Mutating a minibinder against a DUF3795 domain-containing protein

The target is a DUF3795 domain-containing protein from Uliginosibacterium sp.

Target sequence: MNKELIAYCGLYCGGCRVYQATQAGKPEHYEDGSPMVCTGCRSLGPVAAWCDTQCAIKQCCRDRGVDNCLACDDNPCDKMTGFMQDPAYPYHLEVQDNMTRLREIGPDAWVRAMEARYRCKACAQTFNWFERTCSACGQPTP

Starting binder: SRFSGMSKEEIFDYIYDKIVEFLKRKGLYDYAELAYELRDELWDFFEDYYDRYGEQYLSQAGKRLFEYFFYLIGDEREAYRIDREFVKFLQ

A model of the two together, with the target as the first chain:
Amino acid sequence: MNKELIAYCGLYCGGCRVYQATQAGKPEHYEDGSPMVCTGCRSLGPVAAWCDTQCAIKQCCRDRGVDNCLACDDNPCDKMTGFMQDPAYPYHLEVQDNMTRLREIGPDAWVRAMEARYRCKACAQTFNWFERTCSACGQPTP
Amino acid sequence: SRFSGMSKEEIFDYIYDKIVEFLKRKGLYDYAELAYELRDELWDFFEDYYDRYGEQYLSQAGKRLFEYFFYLIGDEREAYRIDREFVKFLQ
């Protein structure tokens, strides 16, 4: 079971471009030339700099001792609301539904469902959180 | 930079000694005793991390080793409370 793919915020780490590039052995780089590597925000491997040090949701979950925001009595709080409503990251709108589904089907089934969700139905290429069309074949991604 | 010219073993020794020193500084003497007892387990984790990710990802190695120590002793929440202070201490 790969709980490391289940972000504190409810995103699926397998949909992250940085995670995908890391798994492909072709990491991107920050402006200072250092490698942009991530093995998941829960992992004990390398984590993307922002996720490692700046993510308020991760820090809050860790401070409160909860696995994700669905377990928090204050959900949805200002941090979660702001996260979901950030126009630069439209896929953040999905996180509450993702966490509800995680509770309903459990982590193993959730990771399998998310893996399938981020695989293009036409050509089987993995796409990322930002993609609305498969970059390999051009078909719409749900 | 910090680890330039150091062997894998020297890097581990540096980080491990800093973990023990930090725990004592925080008054966590029982945890420092556990760090002495778990040194081999901590080395095994560091060696695997180093062999898997290499020198280019060592900037986070101290934080990951610190978190792994608390995972081993069953107190991951305590690591999360103080790991930012440890990162500053390591620098």

Every structure and binding outcome here comes from prediction, and nothing was measured.

1. Q: Binder Tyr57, in a loop, rests against target Pro35, Val37 and Pro46. Does Tyr57Ser disrupt the modelled association? A: Yes, predicted association is much weaker, and the starting design remains the parent. Serine makes no lasting contact. Binder Tyr71 picks up target Leu44, but other contacts go, including the hydrogen bond from binder Arg64 to the backbone of target Gly45. Serine is probably too small and polar to cover this nonpolar patch.

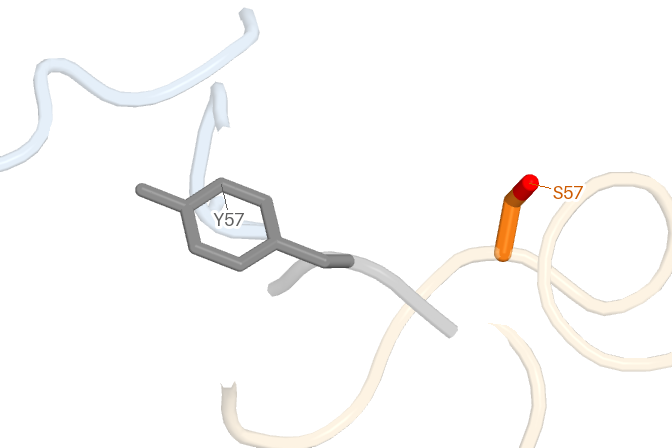
Tyr57Ser, with the old binder laid onto the new pose, shows the old side chain in gray and the new in orange; target residues, blue in close-ups, are too distant to be drawn here. The close-ups each come from a single predicted structure, whose polar contacts are dashed; some don't hold up in repeat predictions, and the text doesn't count them.

2. Q: Binder Asp83, in helix 4, forms a salt bridge with target Arg62. What happens to binding with Asp83Glu? A: Predicted binding increases, and this variant becomes the parent. The salt bridge remains, and the longer side chain may reach it more comfortably. Elsewhere, binder Tyr57 gains a hydrogen bond to the backbone of target Pro35, binder Lys63 loses one to the backbone of target Asp52, and binder Gln60 sits less closely against target Val47.

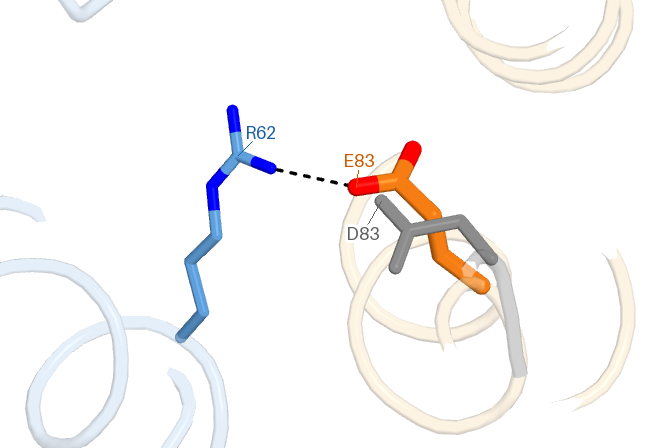
Asp83Glu is shown with target Arg62.

3. Q: Binder Tyr71, in helix 3, has no consistent contact with the target. Would you expect Tyr71Lys to loosen the binder's hold? A: No, the predicted hold tightens, and the mutation is carried forward. Lysine only grazes target Leu44, while binder Lys63 regains its hydrogen bond to the backbone of target Asp52. The benefit may be indirect, since the new side chain touches so little.

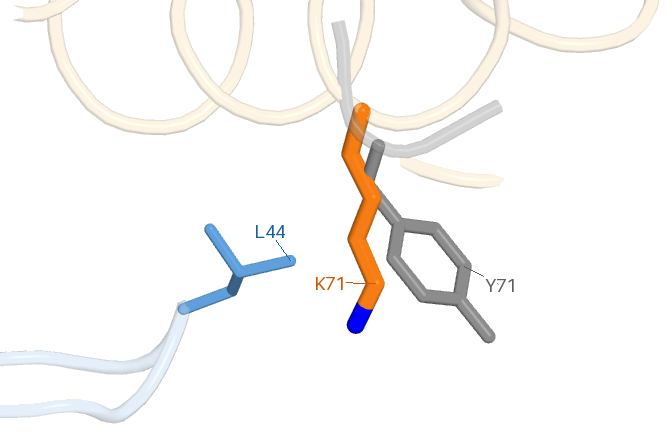
Tyr71Lys is shown with target Leu44.

4. Q: Binder Arg84, in helix 4, has no regular partner on the target. Is Arg84Gln likely to gain or lose affinity? A: Likely neither; predicted affinity holds, and the parent is kept. Glutamine just brushes target Gln59. The positive charge at this position seems to contribute little.

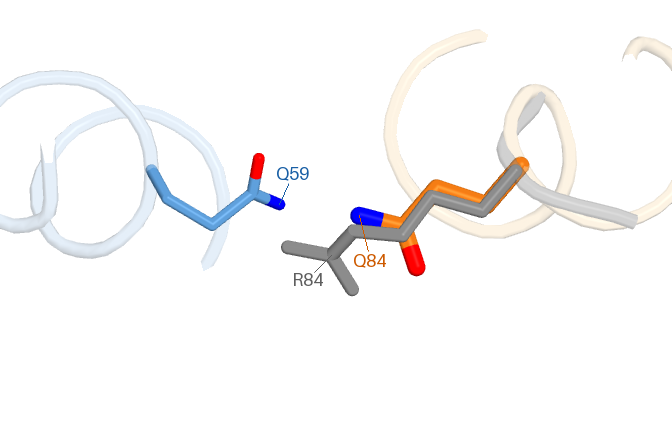
Arg84Gln is shown with target Gln59.

5. Q: Binder Arg77, in helix 4, donates a hydrogen bond to the backbone of target Asp63. Does Arg77Asn disrupt association? A: No, predicted association is essentially unaffected, and the parent stays. The shorter asparagine gives up that bond and only skims target Gly65, which suggests that the bond is dispensable.

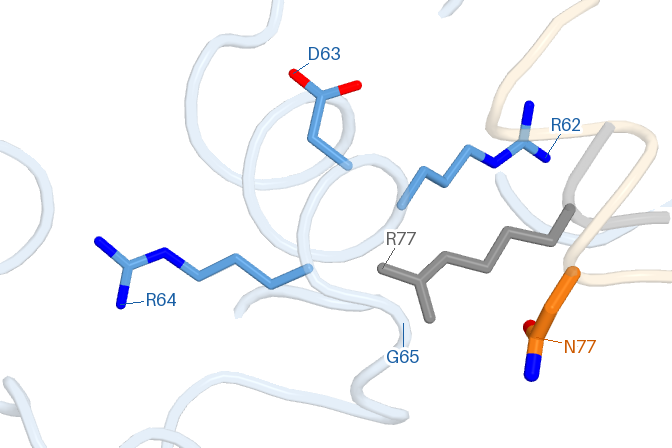
Arg77Asn is shown with target Arg62, Asp63, Arg64 and Gly65.

6. Q: Binder Glu67, in helix 3, forms a salt bridge with target Arg62. If Glu67Leu is introduced, what happens to binding? A: Predicted binding decreases sharply, and the mutation is dropped. Leucine makes only glancing contact with target Leu44 and Arg62. Binder Arg64 gains a hydrogen bond to the backbone of target Gly45, while binder Lys63 loses its bond to the backbone of target Asp52. The likely cost is the salt bridge, which a nonpolar side chain cannot form.

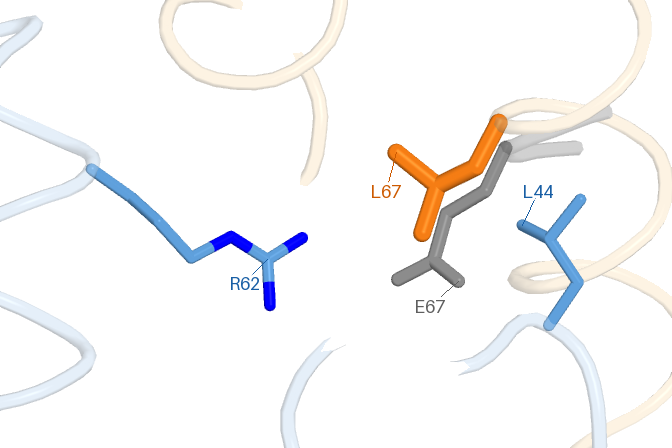
Glu67Leu is shown with target Leu44 and Arg62.

7. Q: Glu67Lys reverses the charge of the same binder residue, which pairs with target Arg62. Would you expect it to loosen the hold? A: Yes, the predicted hold loosens greatly, so Glu67 stays. Lysine hydrogen-bonds to the backbone of target Arg42 and lies against target Leu44, and the bonds of binder Lys63 and Arg64 change as in step 6. The new contacts apparently cannot make up for replacing an attraction to the arginine with a like charge.

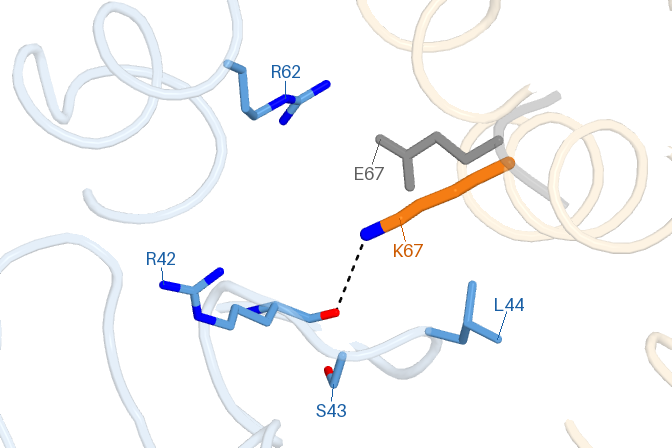
Glu67Lys is shown with target Arg42, Ser43, Leu44 and Arg62.

8. Q: Arg84Lys keeps the positive charge at a helix 4 position where the binder makes no lasting target contact. Is this variant likely to gain or lose affinity? A: Likely neither; computed affinity is about level, and the parent is unchanged. Lysine, like glutamine, only grazes target Gln59, so this position probably lies at the fringe of the interface.

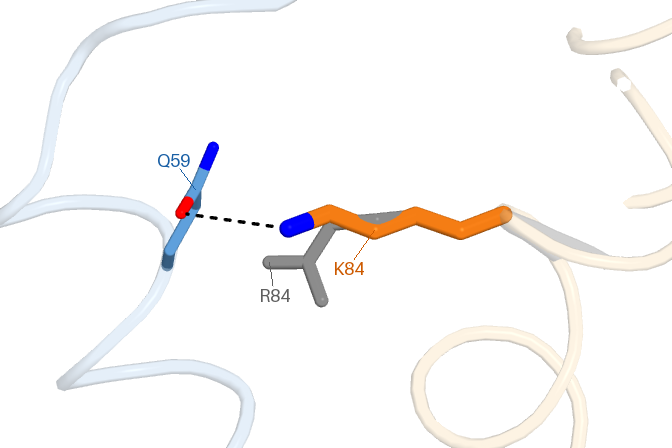
Arg84Lys is shown with target Gln59.

9. Q: Binder Gln60, in helix 3, lies against target Pro46 and Val47 and hydrogen-bonds to the Val47 backbone. Does Gln60Asn disrupt association? A: Yes, predicted association is severely disrupted, and Gln60 is retained. Asparagine loses the hydrogen bond and has only faint contact with target Val47 and Asp52. It offers the same amide on a side chain one carbon shorter, so reach appears to matter.

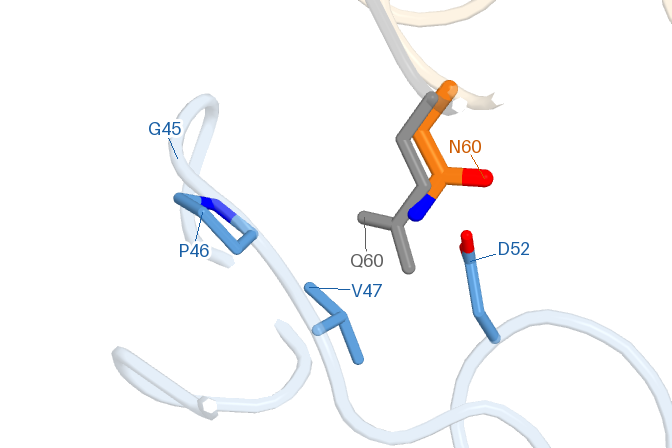
Gln60Asn is shown with target Gly45, Pro46, Val47 and Asp52.

10. Q: Binder Tyr80, in helix 4, leans on target Arg62. What does Tyr80Arg do to binding? A: Predicted binding decreases, and the parent stands. The new arginine still lies against target Arg62 and even adds a hydrogen bond to its backbone. An aromatic ring is generally a good neighbour for arginine, whereas a second positive charge may repel it enough to outweigh the extra bond.

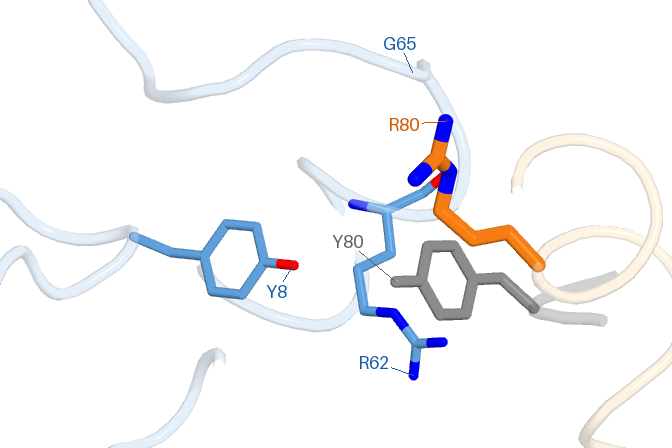
Tyr80Arg is shown with target Tyr8, Arg62 and Gly65.

11. Q: Glu67Tyr puts an aromatic ring in place of the binder's helix 3 acid that bridges to target Arg62. Would you expect the hold to loosen? A: Yes, the modelled hold is far looser, and the mutation is discarded. Tyrosine settles against target Leu44, and the bonds of binder Lys63 and Arg64 again change as in step 6. Leucine, lysine and tyrosine all forfeit the salt bridge, which points to the missing negative charge as the shared cause.

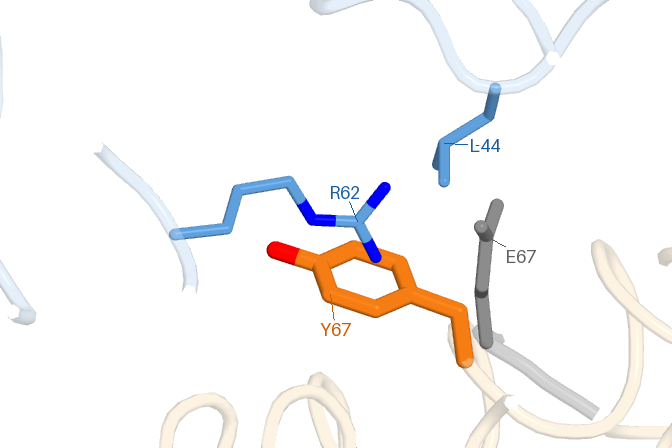
Glu67Tyr is shown with target Leu44 and Arg62.

12. Q: Binder Lys63, in helix 3, sits against target Asp52, forming a salt bridge with it and a hydrogen bond to its backbone. Is Lys63Val likely to gain or lose affinity? A: Likely neither; predicted affinity holds, and the parent keeps Lys63. Valine has no stable contact with the target, so these interactions seem to add little, perhaps because binder Arg64 also pairs with target Asp52. The lost Lys63 hydrogen bond is therefore an unlikely explanation for the Glu67 results.

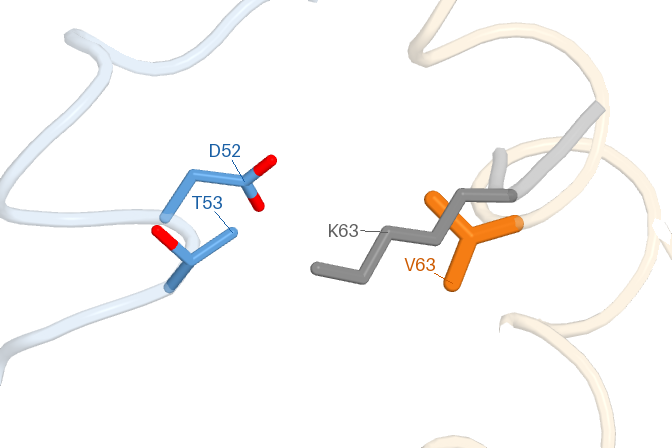
Lys63Val is shown with target Asp52 and Thr53.

13. Q: Binder Glu55 lies in a loop and does not consistently touch the target. Does Glu55Pro disrupt association? A: No, predicted association is promoted, and this variant becomes the parent. Proline makes no lasting contact either. Binder Arg64 gains a hydrogen bond to the backbone of target Gly45, while binder Tyr57 loses contact with target Pro46. Proline restricts the backbone and may steady the loop, though the contacts alone do not settle the cause.

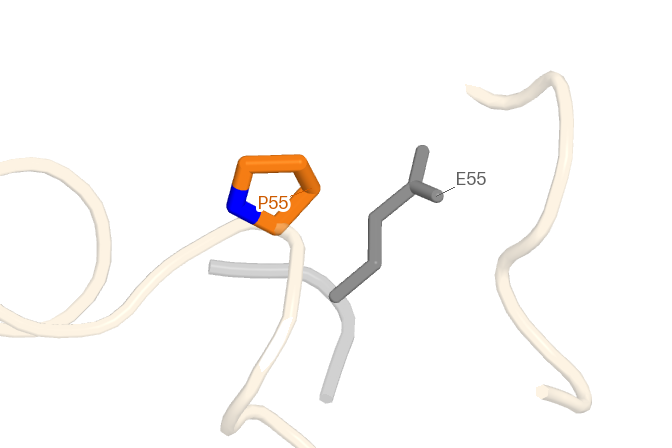
Glu55Pro is shown, with no target residue near enough to draw.

14. Q: In the new parent, binder Gln60 in helix 3 rests on target Val47 and hydrogen-bonds to its backbone. What happens to binding if Gln60Met is introduced? A: Predicted binding falls steeply, and the mutation is not kept. Methionine lies against target Pro46, Val47 and Asp52 but lacks the hydrogen bond, and binder Arg64 sits less snugly on target Gly45. Together with step 9, this suggests that the position needs both glutamine's length and its amide.

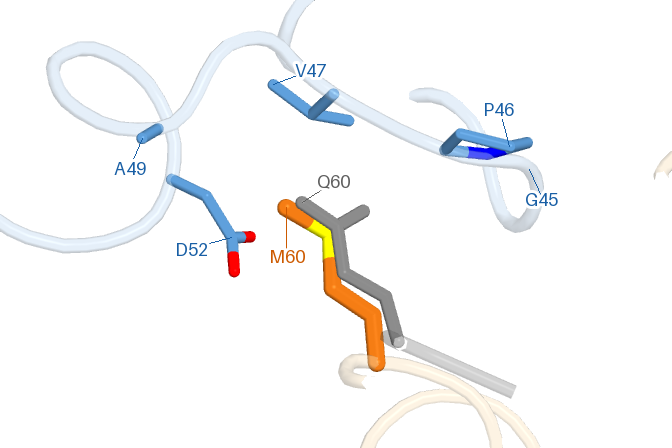
Gln60Met is shown with target Gly45, Pro46, Val47, Ala49 and Asp52.

15. Q: Binder Gln56, in a loop, lightly brushes target Pro35. Would you expect Gln56Ala to loosen the hold? A: Yes, the predicted hold loosens, and the parent remains. Alanine fits against target Pro35, while binder Tyr57 regains target Pro46 and adds hydrogen bonds to the backbones of target Pro35 and Val37. However, binder Arg64 and Arg77 lose their bonds to the backbones of target Gly45 and Asp63, respectively. A closer fit at the loop may come at the expense of the fit along the helices.

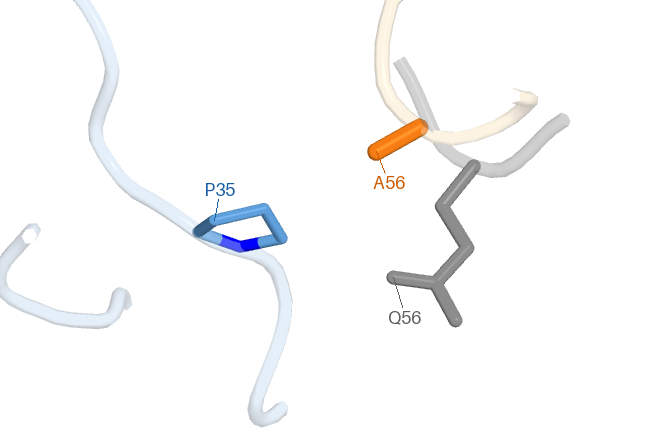
Gln56Ala is shown with target Pro35, with the old binder laid onto the new pose.

16. Q: Binder Leu72, in helix 3, has no persistent contact with the target. Is Leu72Glu likely to gain or lose affinity? A: Likely neither; predicted affinity is much the same, and the parent is kept. Glutamate also finds no partner on the target, which may explain why so large a chemical change matters so little.

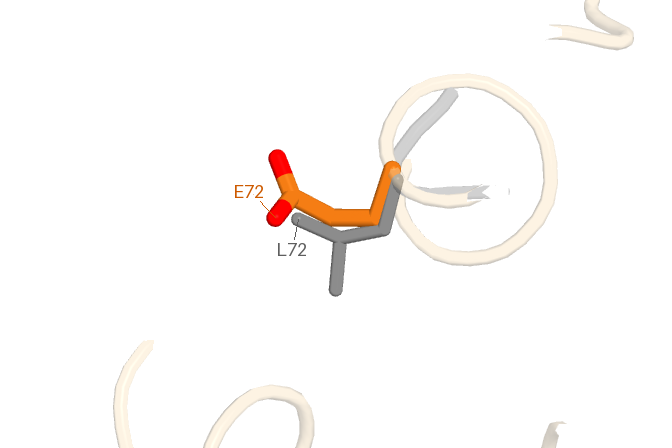
Leu72Glu is shown, with no target residue near enough to draw.

The best design overall is Glu55Pro/Tyr71Lys/Asp83Glu. It is predicted to bind far better than the starting binder, and its interface is modelled with confidence.

Final binder: SRFSGMSKEEIFDYIYDKIVEFLKRKGLYDYAELAYELRDELWDFFEDYYDRYGPQYLSQAGKRLFEYFFKLIGDEREAYRIEREFVKFLQ

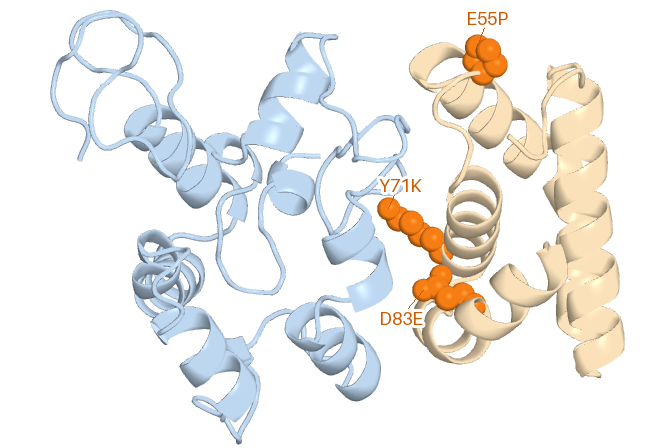
The final complex has the target in pale blue and the binder in pale orange, with side chains that differ from the start as orange spheres.

The predictions favor a binder that surrounds target Arg62 with acids and an aromatic ring. Binder Glu67 appears essential among the residues tried, glutamate does better than aspartate at position 83, and tyrosine does better than arginine at position 80.

Along the target's loops, they favor binder Gln60, whose amide reaches the backbone of target Val47, and a large side chain such as binder Tyr57 over target Pro27, Pro35 and Val37. In the final model, binder Phe45, Tyr49, Tyr53 and Tyr68 also cover the target stretch from Leu44 to Pro46, and binder Arg64 links target Gly45 and Asp52, although none of these binder positions was mutated. Proline at binder position 55 and lysine at 71 improve predicted binding with little or no direct contact, while positions 63, 72, 77 and 84 tolerate the substitutions tried.

The predictions argue against removing the binder's acid at 67, shortening Gln60 or taking away its amide, shrinking Tyr57 to serine or Gln56 to alanine, and placing arginine at 80, even where such a mutation adds new contacts.